# Side-chain preferences of a minibinder against a stress-response A/B barrel protein

A largely helical surface that mixes charged and nonpolar side chains poses a double problem: a binder must cover the nonpolar groups while compensating the polar ones for any water they lose. The site studied here, on a bacterial stress-response A/B barrel domain-containing protein, was such a surface.

Target sequence: MIRHIVLFRFKPGVSWDDPRALEAEGMAAKVGGEVPDLQEWSTGRNISTRPIAYDFAVIGLLEDEAALDRYLVHPFHQEAIRKWREISEWVIADLEE

Starting minibinder, 83 residues: MSAAERQRVIDESYETLNGMYEVLDKKFSARDRKIGVRLMDAFQNFLDAEGDPVREEFYAREALKYIRLAREVVARKLAERNQ

A model of the two together, with the target as the first chain:
Amino acid sequence: MIRHIVLFRFKPGVSWDDPRALEAEGMAAKVGGEVPDLQEWSTGRNISTRPIAYDFAVIGLLEDEAALDRYLVHPFHQEAIRKWREISEWVIADLEE
Amino acid sequence: MSAAERQRVIDESYETLNGMYEVLDKKFSARDRKIGVRLMDAFQNFLDAEGDPVREEFYAREALKYIRLAREVVARKLAERNQ
Repeated sequence: MIRHIVLFRFKPGVSWDDPRALEAEGMAAKVGGEVPDLQEWSTGRNISTRPIAYDFAVIGLLEDEAALDRYLVHPFHQEAIRKWREISEWVIADLEE
Repeated sequence: MSAAERQRVIDESYETLNGMYEVLDKKFSARDRKIGVRLMDAFQNFLDAEGDPVREEFYAREALKYIRLAREVVARKLAERNQ
């Protein structure tokens, strides 16, 4: 199993008041239902006030590398990425479980 | 690069990634699956390189390379479906 973790950080001047952030959040929330390979999917806004904290996270579960590769190229995932790229940067970790 | 050239790289990357998704399955070779992932990575790096002409040109060439390779994978897999 692969635990897929993505942390998003807003670009300067972007906040949850931005309609683009609300749209991107809504699309990220739908990825779990749109991408069949995802066995688990959760999203959430950061609540930490620490300077090193990111703004938003998604966490998924995939069976193997083939499932991960299908998820990465899925059209809905690509649309969600396009929306997030307008307003953020991100880092990832993929963990063997 | 020109605005038109930049937009072409963007459009072809999305079109090619969608085509890869349509043909990928669990029994796809790791090499063929990773061509789609490498295109996605090159394309994301291309988008991140906006405002840096050297990096932008480099990742445009990388994306176009993987677009060509991915189109070959898609064409081969579609041909196999029709046999």

Each trial applied one or more mutations to the best design so far, called the template, and was judged against it. All structures and binding outcomes were computed, and none was measured.

## Helix 2 and the neighboring face of helix 1

Trial 1 made R33F in binder helix 2, where the arginine had rested against target A66 and D69 and formed a salt bridge with D69. The variant's engagement with the target was predicted to fade sharply. No reliable bound structure emerged, but phenylalanine cannot pair with a carboxylate, so loss of the salt bridge was a plausible cause.

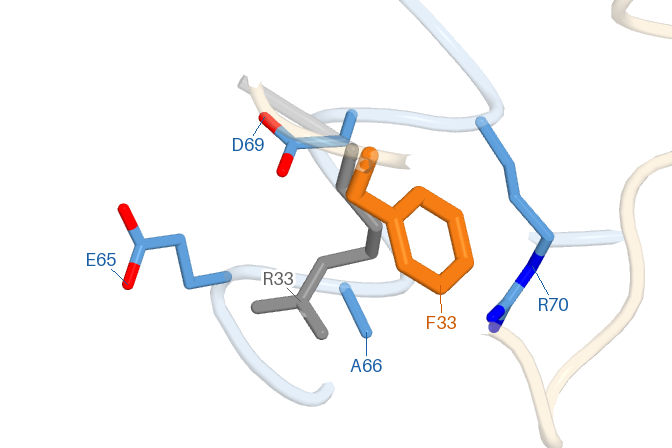
R33F near target E65, A66, D69 and R70, with the old side chain in gray, the new one in orange and target residues in blue. Dashes in these pictures mark polar contacts in a single prediction; the text follows the consensus of the predictions, so the two can differ.

Trial 2 combined R33K, at the same contact with target D69, and L47P, which replaced a helix 2 leucine lying against target R85. This form of the binder was expected to grip the target far less tightly, and it could not be placed with confidence. Lysine has less reach than arginine and proline can disrupt a helix, but their effects could not be separated.

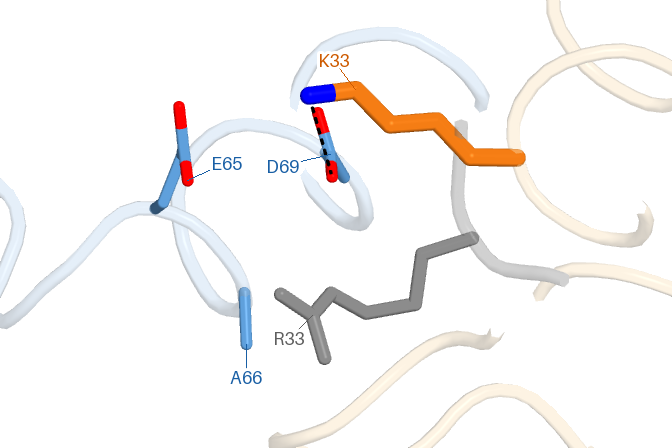
R33K beside target E65, A66 and D69.

Trial 3 paired L17M in helix 1 with M40N in helix 2. The leucine had contacted target V73 and Q78, and the methionine target L72. When both mutations were introduced, predicted binding improved greatly, and the variant became the template. Binder M17 kept the leucine's partners, while N40 exchanged the L72 contact for a hydrogen bond to target Q78. Either that bond or a better fit of the flexible methionine could have been responsible.

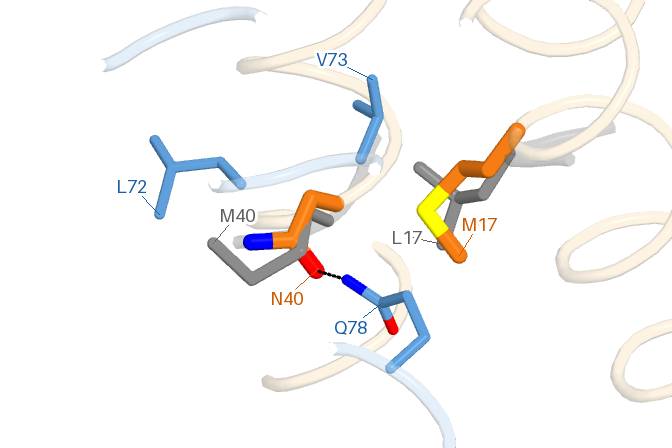
L17M and M40N with target L72, V73 and Q78.

Trial 4 made N40F, replacing the asparagine that bonded to target Q78. In this variant, modelled recognition of the target was better than in the template, and the mutation was carried forward. The ring lay against target L72, H77, Q78 and I81, suggesting that covering this partly nonpolar patch was worth more than the hydrogen bond.

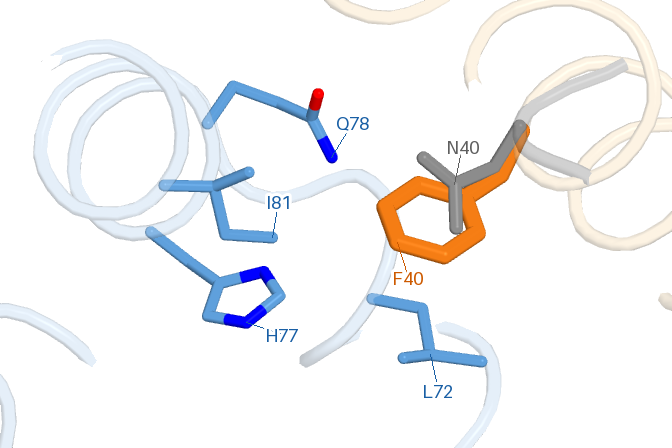
N40F among target L72, H77, Q78 and I81.

Trial 5 made R33L, exchanging the arginine paired with target D69 for an aliphatic side chain. Were the binder to take on this mutation, the computed result would be a large loss of binding. Leucine touched target A66, D69 and R70 but formed no salt bridge. Binder Y21 gained a hydrogen bond to target H74, yet binder Y14, M17 and Y21 lost their packing against target Q78, V73 and R70, respectively. Together with R33F, this implied that nonpolar contact could not replace the charge pair, which may also have helped to position helix 1.

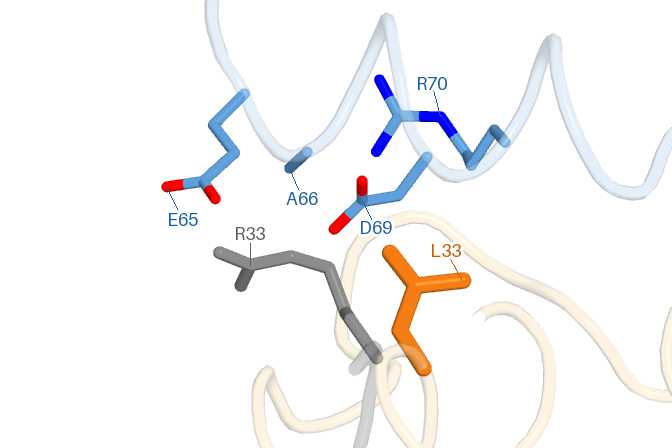
R33L beside target E65, A66, D69 and R70.

## Helix 1, the adjoining loop and the contact with target R85

Trial 6 made Y21R in helix 1, where the tyrosine had nestled against target R70, V73, H74 and P75. In its presence, predicted binding appeared greatly diminished. The complex was too uncertain to interpret, although removing the ring and placing a positive charge near target R70 could both have been costly.

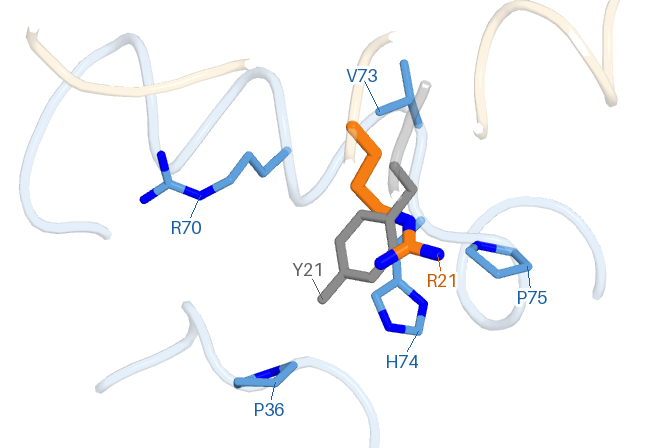
Y21R near target P36, R70, V73, H74 and P75.

Trial 7 made F28S in the loop between binder helices 1 and 2, at a residue with no persistent target contact. The variant's engagement with the target was predicted to intensify, and it became the template. S28 made no lasting contact either, but binder Y21 gained hydrogen bonds to target D37 and R70, and binder L24 gained a backbone hydrogen bond to R70. The effect was presumably indirect, perhaps through a change in how the loop settled.

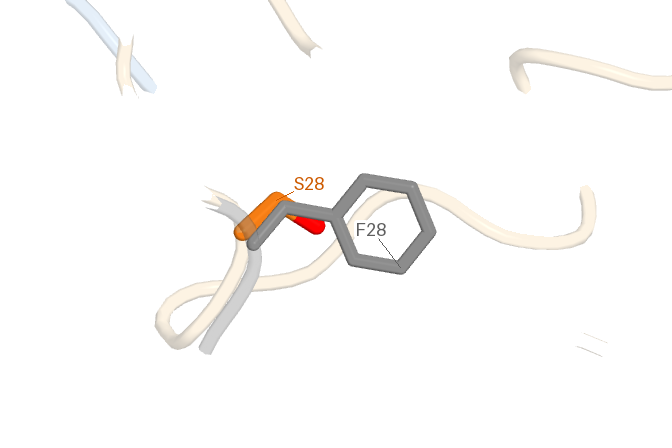
F28S, with no target residue close enough to be drawn.

Trial 8 combined D25H, at a loop residue that only grazed target R70, with L47K, at the leucine resting on target R85. This form was expected to grip the target about as tightly as the template, which was retained. Binder H25 made a backbone hydrogen bond to target R70, and K47 still lay against target R85. The hydrocarbon portion of lysine may have stood in for leucine, although opposing effects of the two mutations could not be excluded.

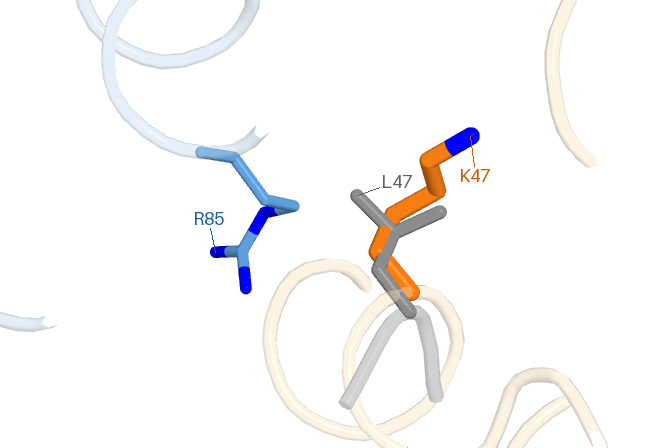
L47K beside target R85.

Trial 9 made Y21E. In the current template, the tyrosine hydrogen-bonded to target D37 and R70 while covering R70, V73, H74 and P75. When the mutation was introduced, computed binding declined steeply. Glutamate retained contact with target V73, H74 and P75 but lost the hydrogen bonds and the packing against R70, and the backbone bond from binder L24 also disappeared. A smaller, charged side chain probably covered this surface poorly and may have been repelled by target D37.

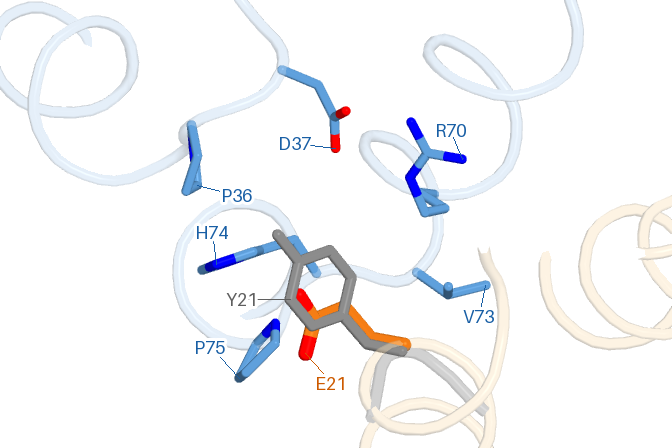
Y21E with target P36, D37, R70, V73, H74 and P75.

Trial 10 joined Y21R, at the same tyrosine, to K34A, which replaced a helix 2 lysine salt-bridged to target D69. Predicted recognition of the target was far poorer than in the template, and no dependable binding geometry was found. Because Y21R alone had fared similarly on an earlier template, the cost of K34A remained unknown.

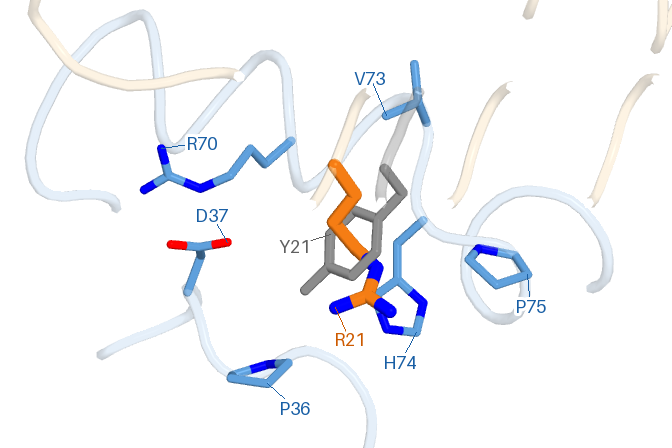
Y21R among target P36, D37, R70, V73, H74 and P75.

Trial 11 made Y21T, placing a short, hydroxyl-bearing side chain where tyrosine had reached target D37 and R70. Were the binder to adopt it, the expected result would be a severe loss of binding. Threonine hydrogen-bonded to the backbone of target V73 and touched H74 and P75, while the backbone bond to target R70 shifted from binder L24 to D25. These polar contacts apparently could not make up for the ring, suggesting that charge was not the only problem with the earlier replacements.

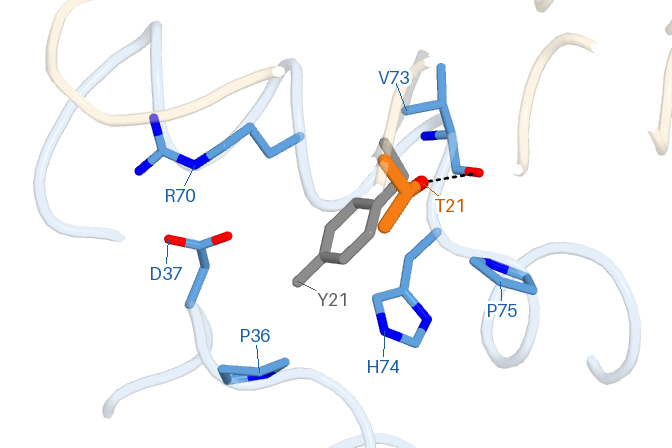
Y21T near target P36, D37, R70, V73, H74 and P75.

## The central patch and its flanks

Trial 12 made F40S, at the ring that covered target L72, H77, Q78 and I81. In the presence of this mutation, modelled binding appeared much diminished. Serine only brushed target L72 and Q78, and a new contact between binder Q44 and target R85 did not compensate. As in the comparison with asparagine, the patch seemed to favor the broad coverage of phenylalanine.

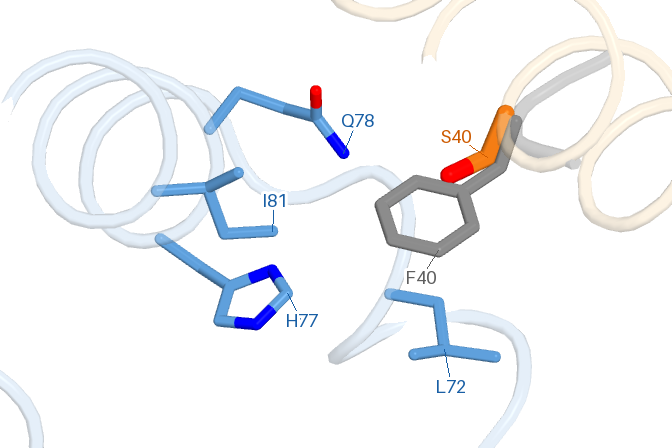
F40S among target L72, H77, Q78 and I81.

Trial 13 combined L24S with L47P. Binder L24 had lain against target R70 and made a backbone hydrogen bond to it, while L47 had contacted target R85. The variant's engagement with the target was predicted to weaken. Both new residues still touched their partners, but the backbone bond was gone, as were the hydrogen bonds of binder Y21 and the salt bridge from binder D48 to target R85. Proline may have distorted helix 2, or serine may have loosened the loop; neither was tested alone.

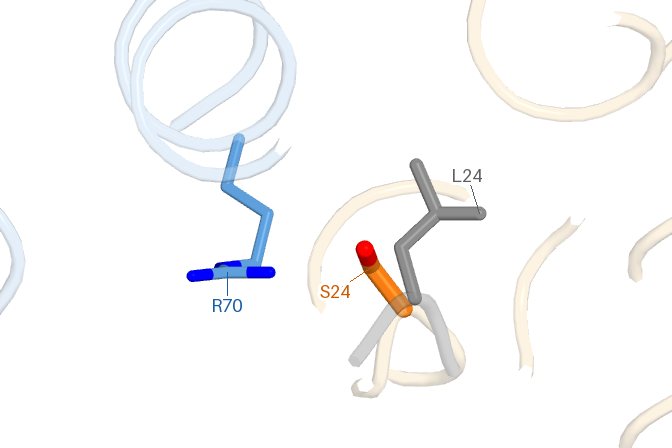
L24S beside target R70.

Trial 14 made Y21W, at the tyrosine that bonded to target D37 and R70 and lay across R70, V73, H74 and P75. This form was computed to grip the target about as tightly as the template, so tyrosine stayed. Tryptophan lacked the hydrogen bonds but kept all of the packing and added target P36. Set against arginine, glutamate and threonine, it suggested that a large aromatic surface was the main requirement here.

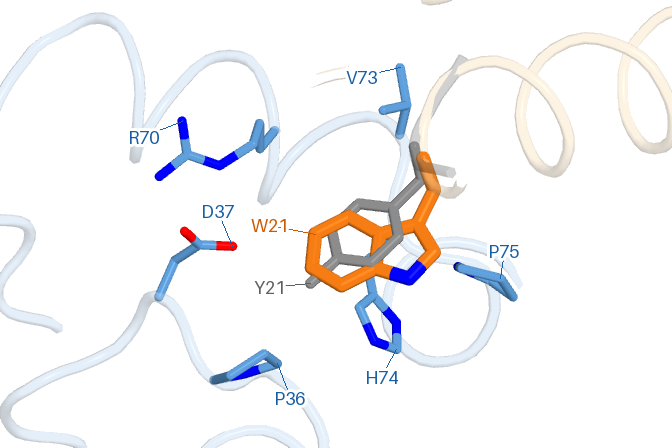
Y21W with target P36, D37, R70, V73, H74 and P75.

## Positions outside the contact surface

Trial 15 made A75E in binder helix 3, where alanine had no sustained contact with the target. When it was introduced, predicted binding held roughly steady, and the template was unchanged. Glutamate also formed no lasting contact, which probably explained why its charge was tolerated.

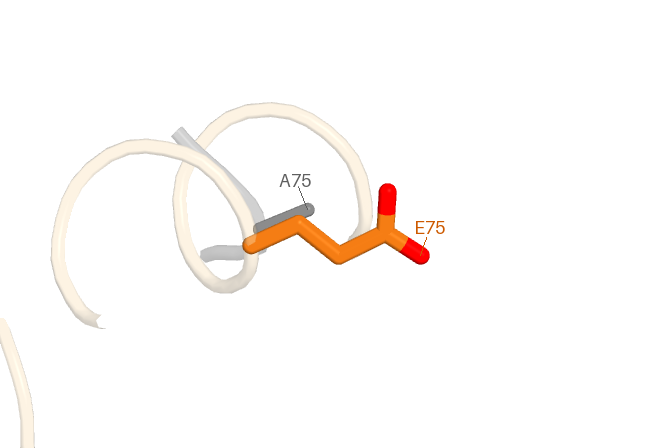
A75E, with no target residue near enough to be shown.

Trial 16 made R38K at a helix 2 position that likewise lacked a stable target partner. Modelled recognition was about equal to that of the template, which was again kept. Lysine gained no partner, and the hydrogen bonds from binder Y21 and L24 to the target were absent. Their loss at no evident cost suggested that they contributed little, leaving the benefit of F28S without a firm explanation in the contacts.

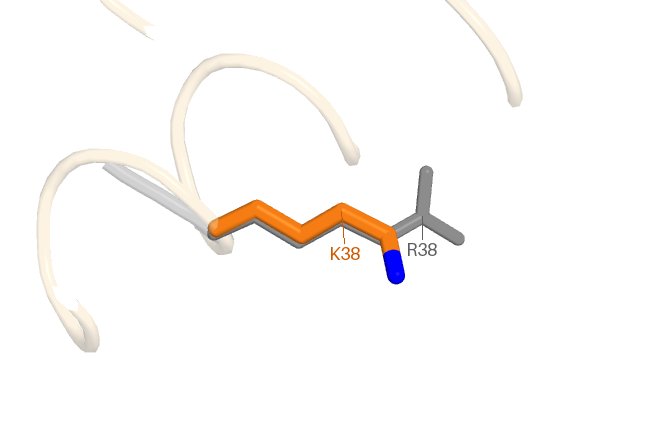
R38K, with no target residue within drawing range.

## The whole interface

The best design was the template established in trial 7. It differed from the start by L17M, F28S and M40F, was predicted to bind far better, and had a confidently modelled interface.

Final sequence: MSAAERQRVIDESYETMNGMYEVLDKKSSARDRKIGVRLFDAFQNFLDAEGDPVREEFYAREALKYIRLAREVVARKLAERNQ

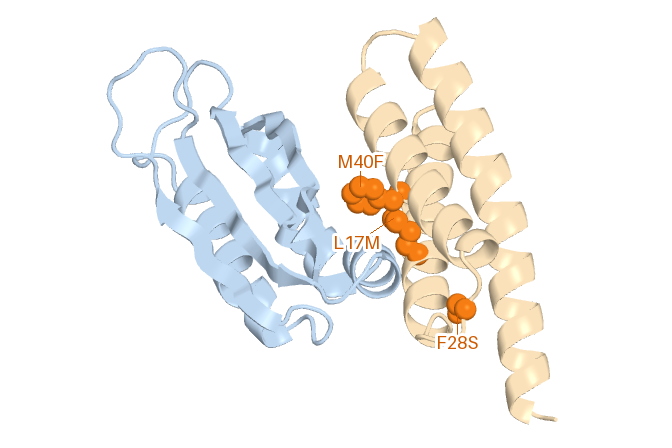
The final complex, with the target in pale blue, the binder in pale orange and the side chains that differ from the start as orange spheres.

The predictions favored a binder with two aromatic anchors and a charge pair. Position 21 called for tyrosine or tryptophan across target R70, V73, H74 and P75. Position 40 did best with phenylalanine against target L72, H77, Q78 and I81, and position 33 with arginine paired to target D69.

Around these, binder Y14, M17, N18, L24, V37 and L47 supplied packing, while K34 and D48 formed salt bridges with target D69 and R85, respectively, although their individual contributions were not isolated. Serine was preferred to phenylalanine at loop position 28 despite making no steady contact.

The predictions disfavored small or charged residues at binder position 21, small polar residues at 40 and nonpolar residues at 33. Proline at 47 also warranted caution, since both variants containing it ranked lower, though each carried a second mutation.